# Antibody recognition of an acidic helical site on an ABM domain

A surface that mixes carboxylates with nonpolar side chains poses a chemical problem: covering the nonpolar groups is favorable, but stripping water from the neighboring charges is costly. The target here, an ABM domain-containing protein from the Terrabacteria group, presented such a surface to an antibody Fv. All structures and binding effects described below were computed, not measured.

Target sequence: MPFMIRFDQGTVTVEQYHAINQGLEDAGQGNPVGREYHVGYIEDDGRLSVVDIWDSMENFETFGETLLPVLEAVGADAGEPRILPVDNIILGQ

Starting Fv: VH: EVQLQQSGVELVRAGSSVKMSCKASGYDFIKHRINWVKQRPGQGLEWIGYNAPIFSYTTYNEKFKGKTTLTVDKSSNTAYMQLRSLTSEDSAVYFCARGGRKDKRSAWDYWGQGTTLTVSS VL: DIQMTQIPSSLSASLGDRVSISCRASQDIDDDLNWYQQKPDGTIKLLIYFADNLESGVPSRFSGSGSGTDYSLTISNLEQEDIATYFCQQDYDDTATFGGGTKLEIK

A model of the two together, with the target as the first chain:
């Protein structure tokens, strides 16, 4: 059962977001197992928030083992994620 | 050495609440789930829920949602379970167990010693 | 919810015997099936993970098998220390369900 993960409670900047993505790439987790979609979006106040779709909580927790050290190294505060079960996904064209 | 040390025996009155602890040591606390299990005398094991400390995520068995609250304190490597509105049905041994992650997937490889709860009328 | 049916509920055997315990899931659980031993003093330990992988430090007389919905724990050459209650557990879909347990006694 897929889950939606929202990182929208932090204070991540656009610059930090790109540094985080680079850190994940450097650790071999640019395309982690089980992440079906990743959307980085800009809030009205300029902060960057994320919506992910993960195929399982187990894969998301495994990814966390790489994500948390990368966040610390960048000095980014992504906040605690909001985790919601997905009822349906309709793909675009 | 991985250890899960649970709090001591609880004797409480019906209608009250209790909070028991599970202190983890010997591993990186945030990298593993802590599961909670109920075992009534002479009965099998019943899963209550887990905390995932890495993201402060909690999942409950639906049966226990109104009865229990599962929390973690990352600074003390301790998981807590609170049971409320206690009845004699809550008298049981309660276990915590670490979820395996790496090559064991979700297997529960280390267990606490159990906390015995007795609810008196 | 995934239901786990474990049989038998109790078992009496002799030292040196070979016994098997059956566990059936209500749906395919993709080998995400574990076996636990609870000693008479109440302590619990993992025996087998992911259907057939032996946990470190567990004697090789324990083995797991099965796939899909049907799984088994086999204990060969029963020893006195094997007196315990055995539980299967699925951990497939972010929930956990235990079988009803099998209490093993030595005659």
């Amino acid at each position: 059962m897929p889950f939606m993960i929202r990182f929208d409670q932090g204070t991540v900047t656009v610059e930090q977001y790109h540094a985080i993505n680079q850190g994940l790439e450097d650790a071999g987790q640019g395309n982690p197992v089980g992440r079906e979609y990743h959307v980085g979006y800009i809030e009205d106040d300029g902060r960057l928030s994320v919506v992910d779709i993960w195929d399982s909580m187990e894969n998301f927790e495994t990814f966390g083992e790489t994500l948390l050290p990368v966040l610390e190294a960048v000095g980014a505060d992504a906040g605690e994620p909001r985790i919601l079960p997905v009822d349906n996904i309709i793909l675009g064209q | 050495e991985v250890q899960l040390q649970q709090s001591g025996v609880e004797l409480v009155r019906a209608g009250s609440s209790v909070k028991m602890s599970c202190k983890a040591s010997g591993y990186d606390f945030i990298k593993h789930r802590i599961n909670w299990v109920k075992q009534r005398p002479g009965q099998g094991l019943e899963w209550i829920g887990y905390n995932a400390p890495i993201f402060s995520y909690t999942t409950y068995n639906e049966k226990f949602k109104g009865k229990t609250t599962l929390t973690v304190d990352k600074s003390s490597n301790t998981a807590y379970m609170q049971l409320r509105s206690l009845t004699s049905e809550d008298s049981a041994v309660y276990f915590c167990a670490r979820g395996g992650r790496k090559d064991k997937r979700s297997a529960w490889d280390y267990w606490g010693q159990g906390t015995t709860l007795t609810v008196s009328s | 919810d995934i239901q786990m049916t474990q049989i038998p509920s109790s078992l009496s055997a002799s030292l040196g015997d070979r016994v098997s315990i059956s566990c059936r899931a209500s749906q395919d659980i993709d080998d995400d099936l574990n076996w636990y031993q609870q000693k008479p003093d109440g302590t619990i330990k993992l025996l087998i993970y992911f259907a057939d992988n032996l946990e470190s430090g567990v004697p090789s007389r324990f083995s797991g098998s099965g796939s899909g919905t049907d799984y088994s724990l086999t204990i060969s050459n029963l020893e006195q220390e094997d007196i315990a209650t055995y539980f299967c557990q699925q951990d497939y879909d972010d929930t956990a369900t235990f079988g009803g347990g099998t209490k093993l006694e030595i005659k």

Binder residues carry the prefix HC (heavy chain) or LC (light chain), and unprefixed residues belong to the target. Numbering is sequential along each chain.

The site's helical stretch held E58, E61 and E65 among M57, F60, G64, L67 and L68, with strand residues F7 and I83 and loop residues E80 and P81 nearby. Each variant was made from, and compared with, the best design so far, called the template.

## The surroundings of E61 and G64

The HC R33K + HC I54H + LC D94M variant was predicted to bind far less strongly. In the template, HC R33 of CDR-H1 formed a salt bridge with E61, HC I54 of CDR-H2 lay across E61, G64, E65 and L68, and LC D94 of CDR-L3 touched M57. The variant could not be placed reliably on the target. Lysine keeps arginine's charge but not its flat guanidinium group, and histidine is more polar than isoleucine, but no single mutation could be blamed.

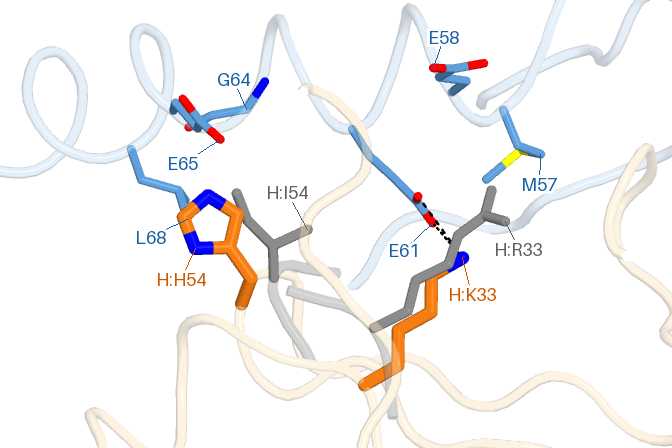
HC I54H and HC R33K near E61, G64, E65 and L68, with old side chains gray, new ones orange and target residues blue. In every panel, a dashed line is a polar contact in that particular model; only those that persist from model to model count as bonds in the text.

The computed outcome of HC Y50T + HC I54V + HC F55Y was no real change in binding. Within CDR-H2, threonine gave up glancing contacts with M57 and E61, and the shorter valine no longer reached E65. HC F55 had nestled among F7, F60, G64, L67 and P81. Tyrosine lost F7 and L67 but met L68 and hydrogen-bonded to the backbone of F60 and G64. Gains and losses may have cancelled, and the template was kept.

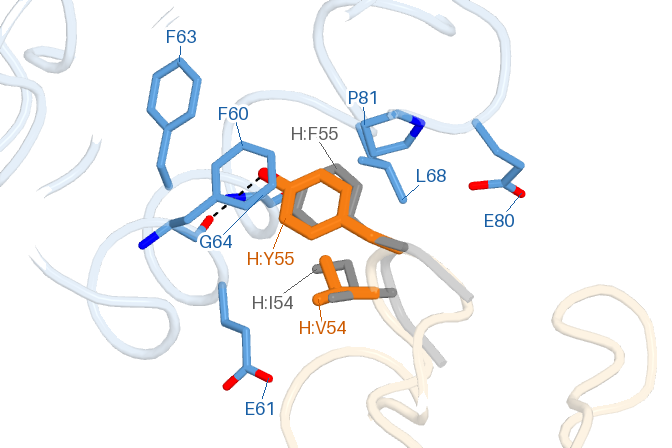
HC F55Y and HC I54V beside F60, E61, G64, L68 and P81.

HC I54F + HC F55I + HC R105T was expected to weaken the complex greatly. No dependable binding geometry emerged. Because HC R105 in CDR-H3 had made no lasting contact, the likelier cause was the exchange of branched and aromatic side chains over G64, which preserved hydrophobicity but altered shape.

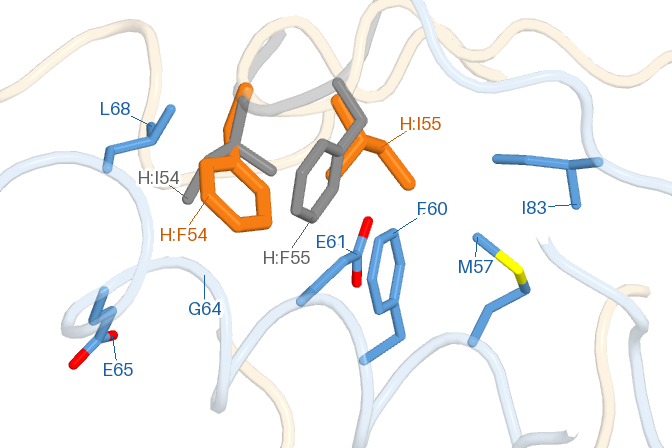
HC F55I and HC I54F with F60, E61, G64, E65 and L68.

## The nonpolar patch at F60

Against the template, HC I34M + HC F55W was predicted to make a better binder. HC position 34, in CDR-H1, had no stable contact before or after. Tryptophan kept F7, F60, G64 and P81, traded L67 for E61 and L68, and formed a hydrogen bond to the F60 backbone, as an indole NH can and a phenyl ring cannot. Although the hydrogen bond from HC S56 to E80 was lost, this variant became the template.

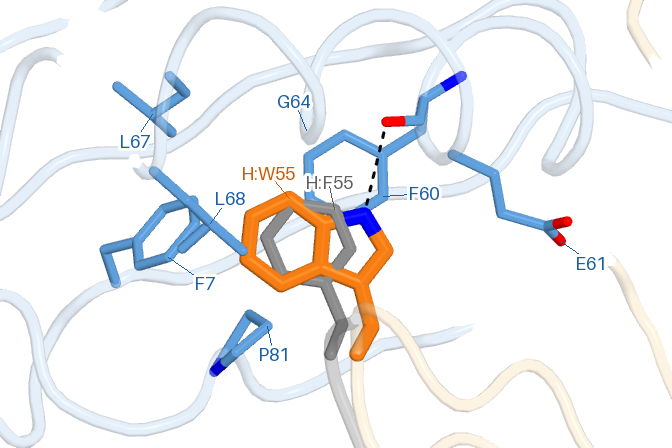
HC F55W among F7, F60, E61, G64, L67, L68 and P81.

The HC W55F variant probably bound less strongly, according to the prediction. Phenylalanine still met F60, G64, L67 and P81, but lacked the backbone hydrogen bond and the contacts with F7, E61 and L68. Since HC M34 remained, this reversion isolated a benefit of tryptophan, plausibly from its broader ring, its hydrogen bond or both. HC W55 was retained.

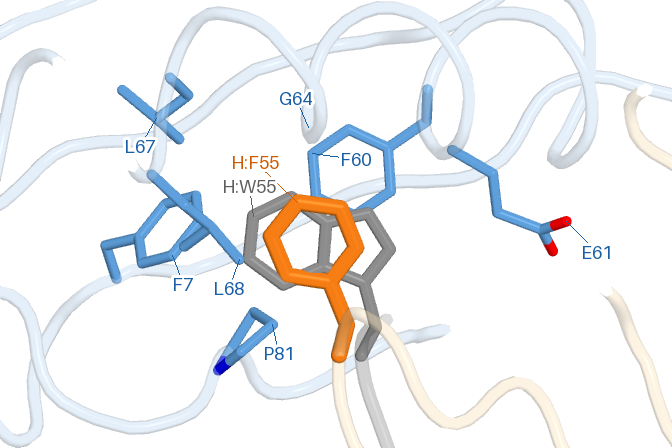
HC W55F with F7, F60, G64, L67, L68 and P81.

## CDR-H1 over E61 and E65

The modelled outcome of HC K31I + HC R33H + HC K102S was a large loss of binding. Isoleucine rested on E65 as lysine had. Histidine, mostly uncharged at neutral pH, replaced the E61 salt bridge with a hydrogen bond, and HC A52 lost its contact with E61. In CDR-H3, HC K102 had only grazed E58 and T62, whereas serine touched E61 and hydrogen-bonded to E65. Neither these contacts nor a new salt bridge from HC K74 to E80 compensated. Removing positive charge beside an acidic helix was a plausible cause, though the mutations were not separated.

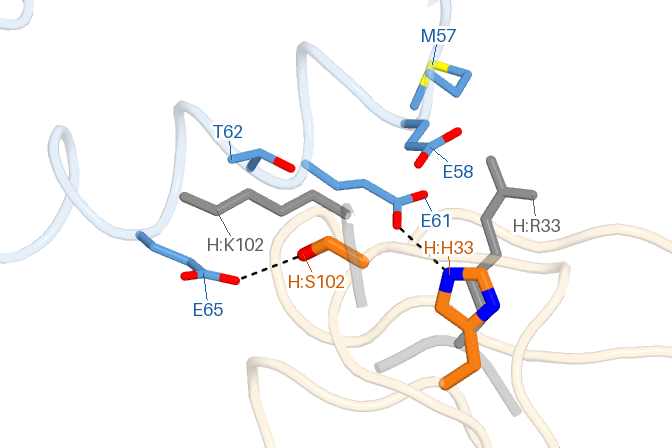
HC R33H and HC K102S facing E58, E61, T62 and E65.

HC K31Y was expected to strengthen the complex, and it entered the template. Both lysine and tyrosine lay against E65, while HC I54 lost its contact with that residue. A ring may have covered the helix better than a flexible chain, but the contacts themselves did not explain the gain.

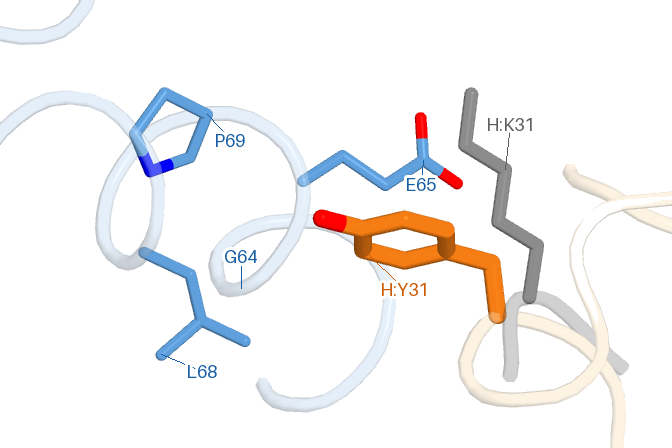
HC K31Y beside G64, E65, L68 and P69.

## CDR-H3 and its neighbors along the helix

Relative to the template, HC S106M + HC W108M + LC D91N was predicted to give a better binder. HC S106 had scarcely reached E58, whereas the longer methionine packed against it. The other mutated positions, in CDR-H3 and CDR-L3, made no persistent target contact in either form. Nearby, HC K102 settled on T62 and HC R105 gained a salt bridge with E58, although LC D32 brought a like charge close to that glutamate. The set may have improved the seating of CDR-H3, and all three mutations were carried forward with shared credit.

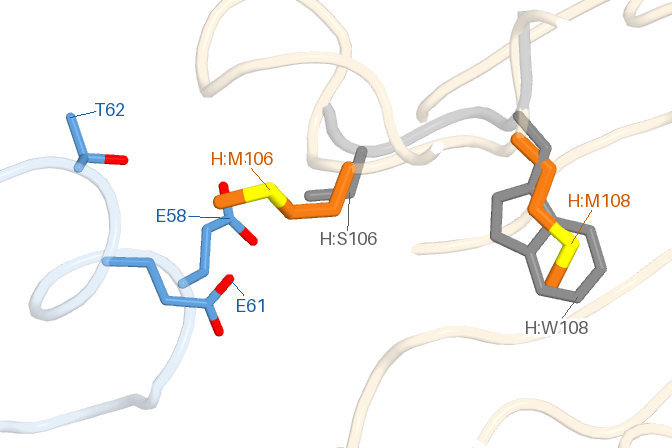
HC S106M and HC W108M shown with E58, E61 and T62.

The HC R101N variant was computed to bind about as strongly. Arginine in this CDR-H3 position had packed against E65 and formed a salt bridge with it, while asparagine made no lasting contact. The ion pair apparently contributed little, perhaps because desolvation offset the attraction. The template kept arginine.

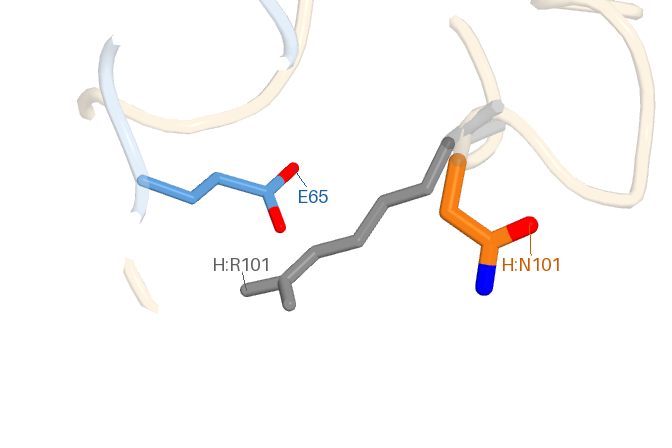
HC R101N shown with E65.

The predicted outcome of HC Y31N + HC Y57D + HC K102R was a severe loss of binding. In the template, HC Y31 covered E65, HC Y57 of CDR-H2 lay on M57 and I83, and HC K102 touched T62 and hydrogen-bonded to N59. The variant had no trustworthy pose. Removing both rings and putting a carboxylate by a nonpolar patch offered a reasonable, unproven explanation.

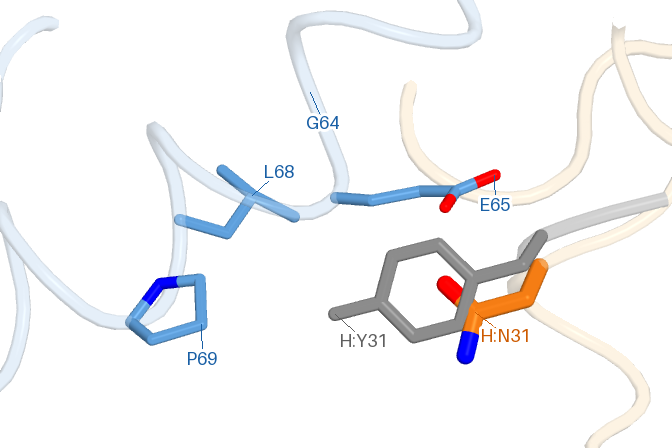
HC Y31N, with the variant superimposed on the template's pose, near G64, E65, L68 and P69.

HC R101F was expected to leave the strength of the complex essentially unchanged. Phenylalanine gave up the E65 salt bridge but lay against T62 and E65. Meanwhile HC K102 took over the pairing with E65, and HC M106 reached E61. A neighboring cation could apparently stand in for arginine, but the mutation was not adopted.

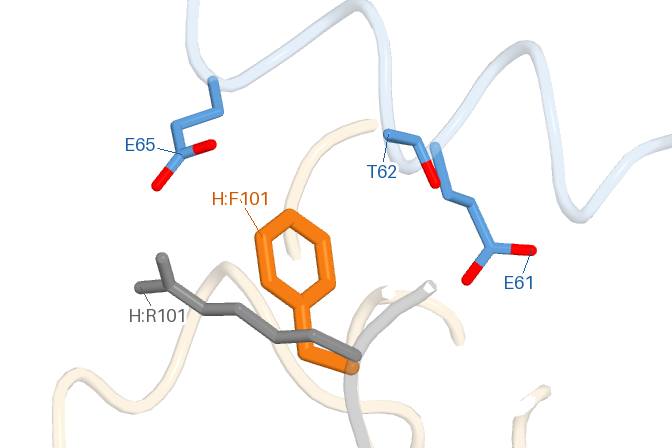
HC R101F alongside E61, T62 and E65.

## CDR-H2 across M57, I83 and F60

Against the template, HC Y57A was predicted to make a poorer binder. The tyrosine ring had rested on M57 and I83, which alanine's methyl group only brushed. This single mutation suggested that covering the nonpolar surface between helix and strand mattered.

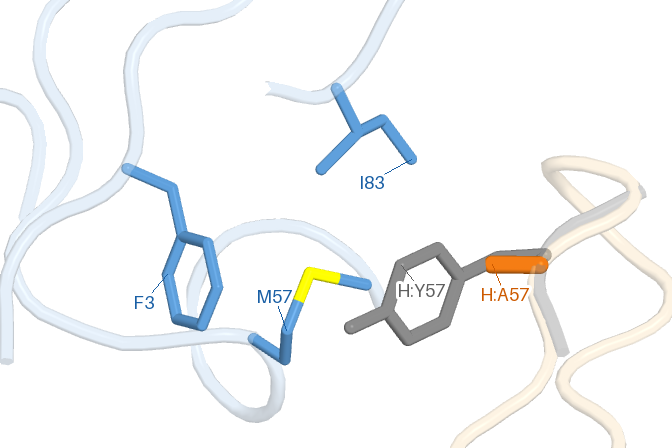
HC Y57A near F3, M57 and I83.

The HC R33K + HC Y50N + HC W55K variant was modelled as binding far less strongly, and its position on the target was uncertain. HC Y50 had been marginal to the interface, but HC R33 had paired with E61 and HC W55 had occupied the F60 patch. Burying a lysine among nonpolar groups would be costly, although that effect could not be distinguished from the loss of arginine.

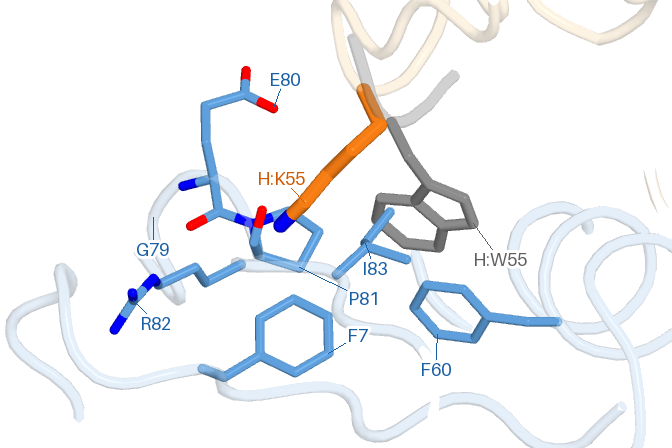
HC W55K, with the variant overlaid on the template's pose, near F7, F60, E80, P81 and I83.

The computed outcome of HC W55Y was no appreciable change in binding, so tryptophan stayed. Tyrosine lost F7, L67 and L68, packed against F60, E61, P81 and I83, and hydrogen-bonded to the backbone of F60 and G64. HC I54 also slipped off E61. That tyrosine matched tryptophan where phenylalanine had not suggested that a ring able to bond to backbone mattered more than size alone. Its earlier neutral showing may have reflected the accompanying HC Y50T + HC I54V.

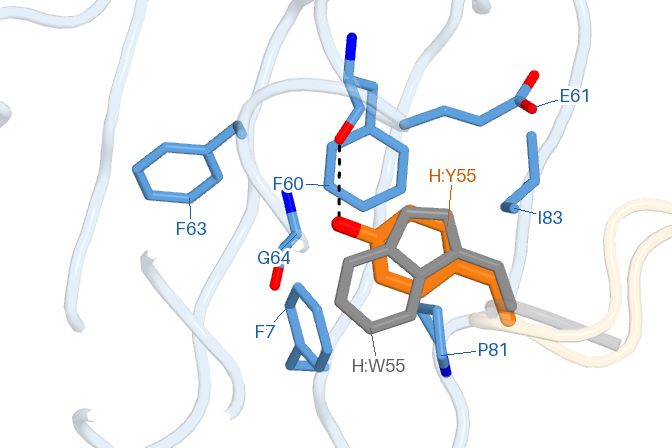
HC W55Y among F7, F60, E61, G64, P81 and I83.

## The helix from M57 to E65, and the E80 loop

HC R101F + LC D94G was expected to weaken the complex. Phenylalanine lay on E61, T62 and E65, and HC K102 again supplied the E65 salt bridge. Glycine lost aspartate's contact with M57, and HC R105 ceased to pack against E58. Since HC R101F alone had been neutral, the loss pointed to LC D94G, at least in this pairing, perhaps through lost packing or a looser CDR-L3.

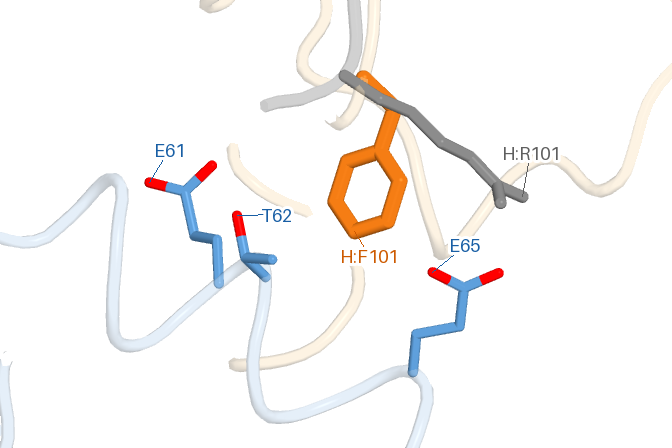
HC R101F in the double variant, with E61, T62 and E65.

Compared with the template, HC R33A + HC S56A was predicted to give a much poorer binder. HC A33 hardly reached E61, and the salt bridge was gone. In CDR-H2, HC A56 touched E80 without the hydrogen bond that serine had regained in this template. HC I54 lost E61 and HC W55 lost its backbone hydrogen bond, while new contacts from HC K102 to E65 and HC M106 to E61 did not make up the difference. Arginine may have helped hold the adjacent loop in register, though serine's share remained unknown.

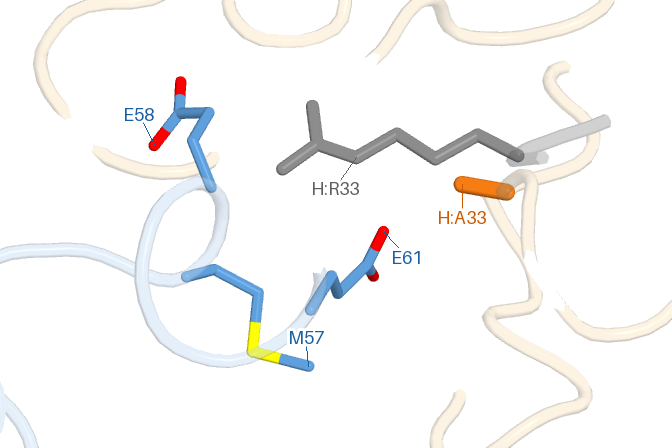
HC R33A facing M57, E58 and E61.

## The interface as a whole

The best design carried HC K31Y + HC I34M + HC F55W + HC S106M + HC W108M + LC D91N. It was predicted to bind far better than the starting Fv, with a confidently modelled interface.

Final Fv: VH: EVQLQQSGVELVRAGSSVKMSCKASGYDFIYHRMNWVKQRPGQGLEWIGYNAPIWSYTTYNEKFKGKTTLTVDKSSNTAYMQLRSLTSEDSAVYFCARGGRKDKRMAMDYWGQGTTLTVSS VL: DIQMTQIPSSLSASLGDRVSISCRASQDIDDDLNWYQQKPDGTIKLLIYFADNLESGVPSRFSGSGSGTDYSLTISNLEQEDIATYFCQQNYDDTATFGGGTKLEIK

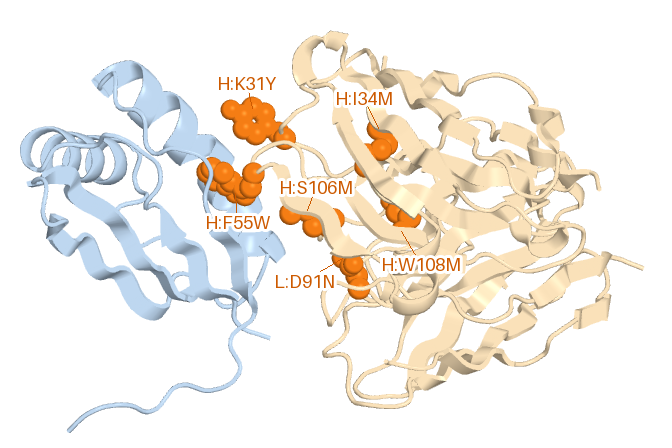
The final complex, with the target pale blue, the binder pale orange and side chains that differ from the start as orange spheres.

The predictions favored aromatic packing flanked by well-placed positive charge. HC position 55 was best served by tryptophan or tyrosine, which could cover the F60 patch and hydrogen-bond to its backbone. Tyrosine was preferred to alanine at HC 57, over M57 and I83, and to lysine at HC 31, over E65. Arginine at HC 33 appeared to anchor E61: every variant replacing it fared far worse, although none changed it alone. Combined mutations also supported a branched aliphatic residue at HC 54, a side chain reaching M57 from LC 94, and the set that brought HC M106 and HC R105 against E58.

Charge pairing was not equally valuable everywhere, since HC 101 tolerated both asparagine and phenylalanine. The predictions argued against shrinking or charging the CDR-H2 aromatics, swapping the shapes at HC 54 and 55, and disturbing the arginine at E61.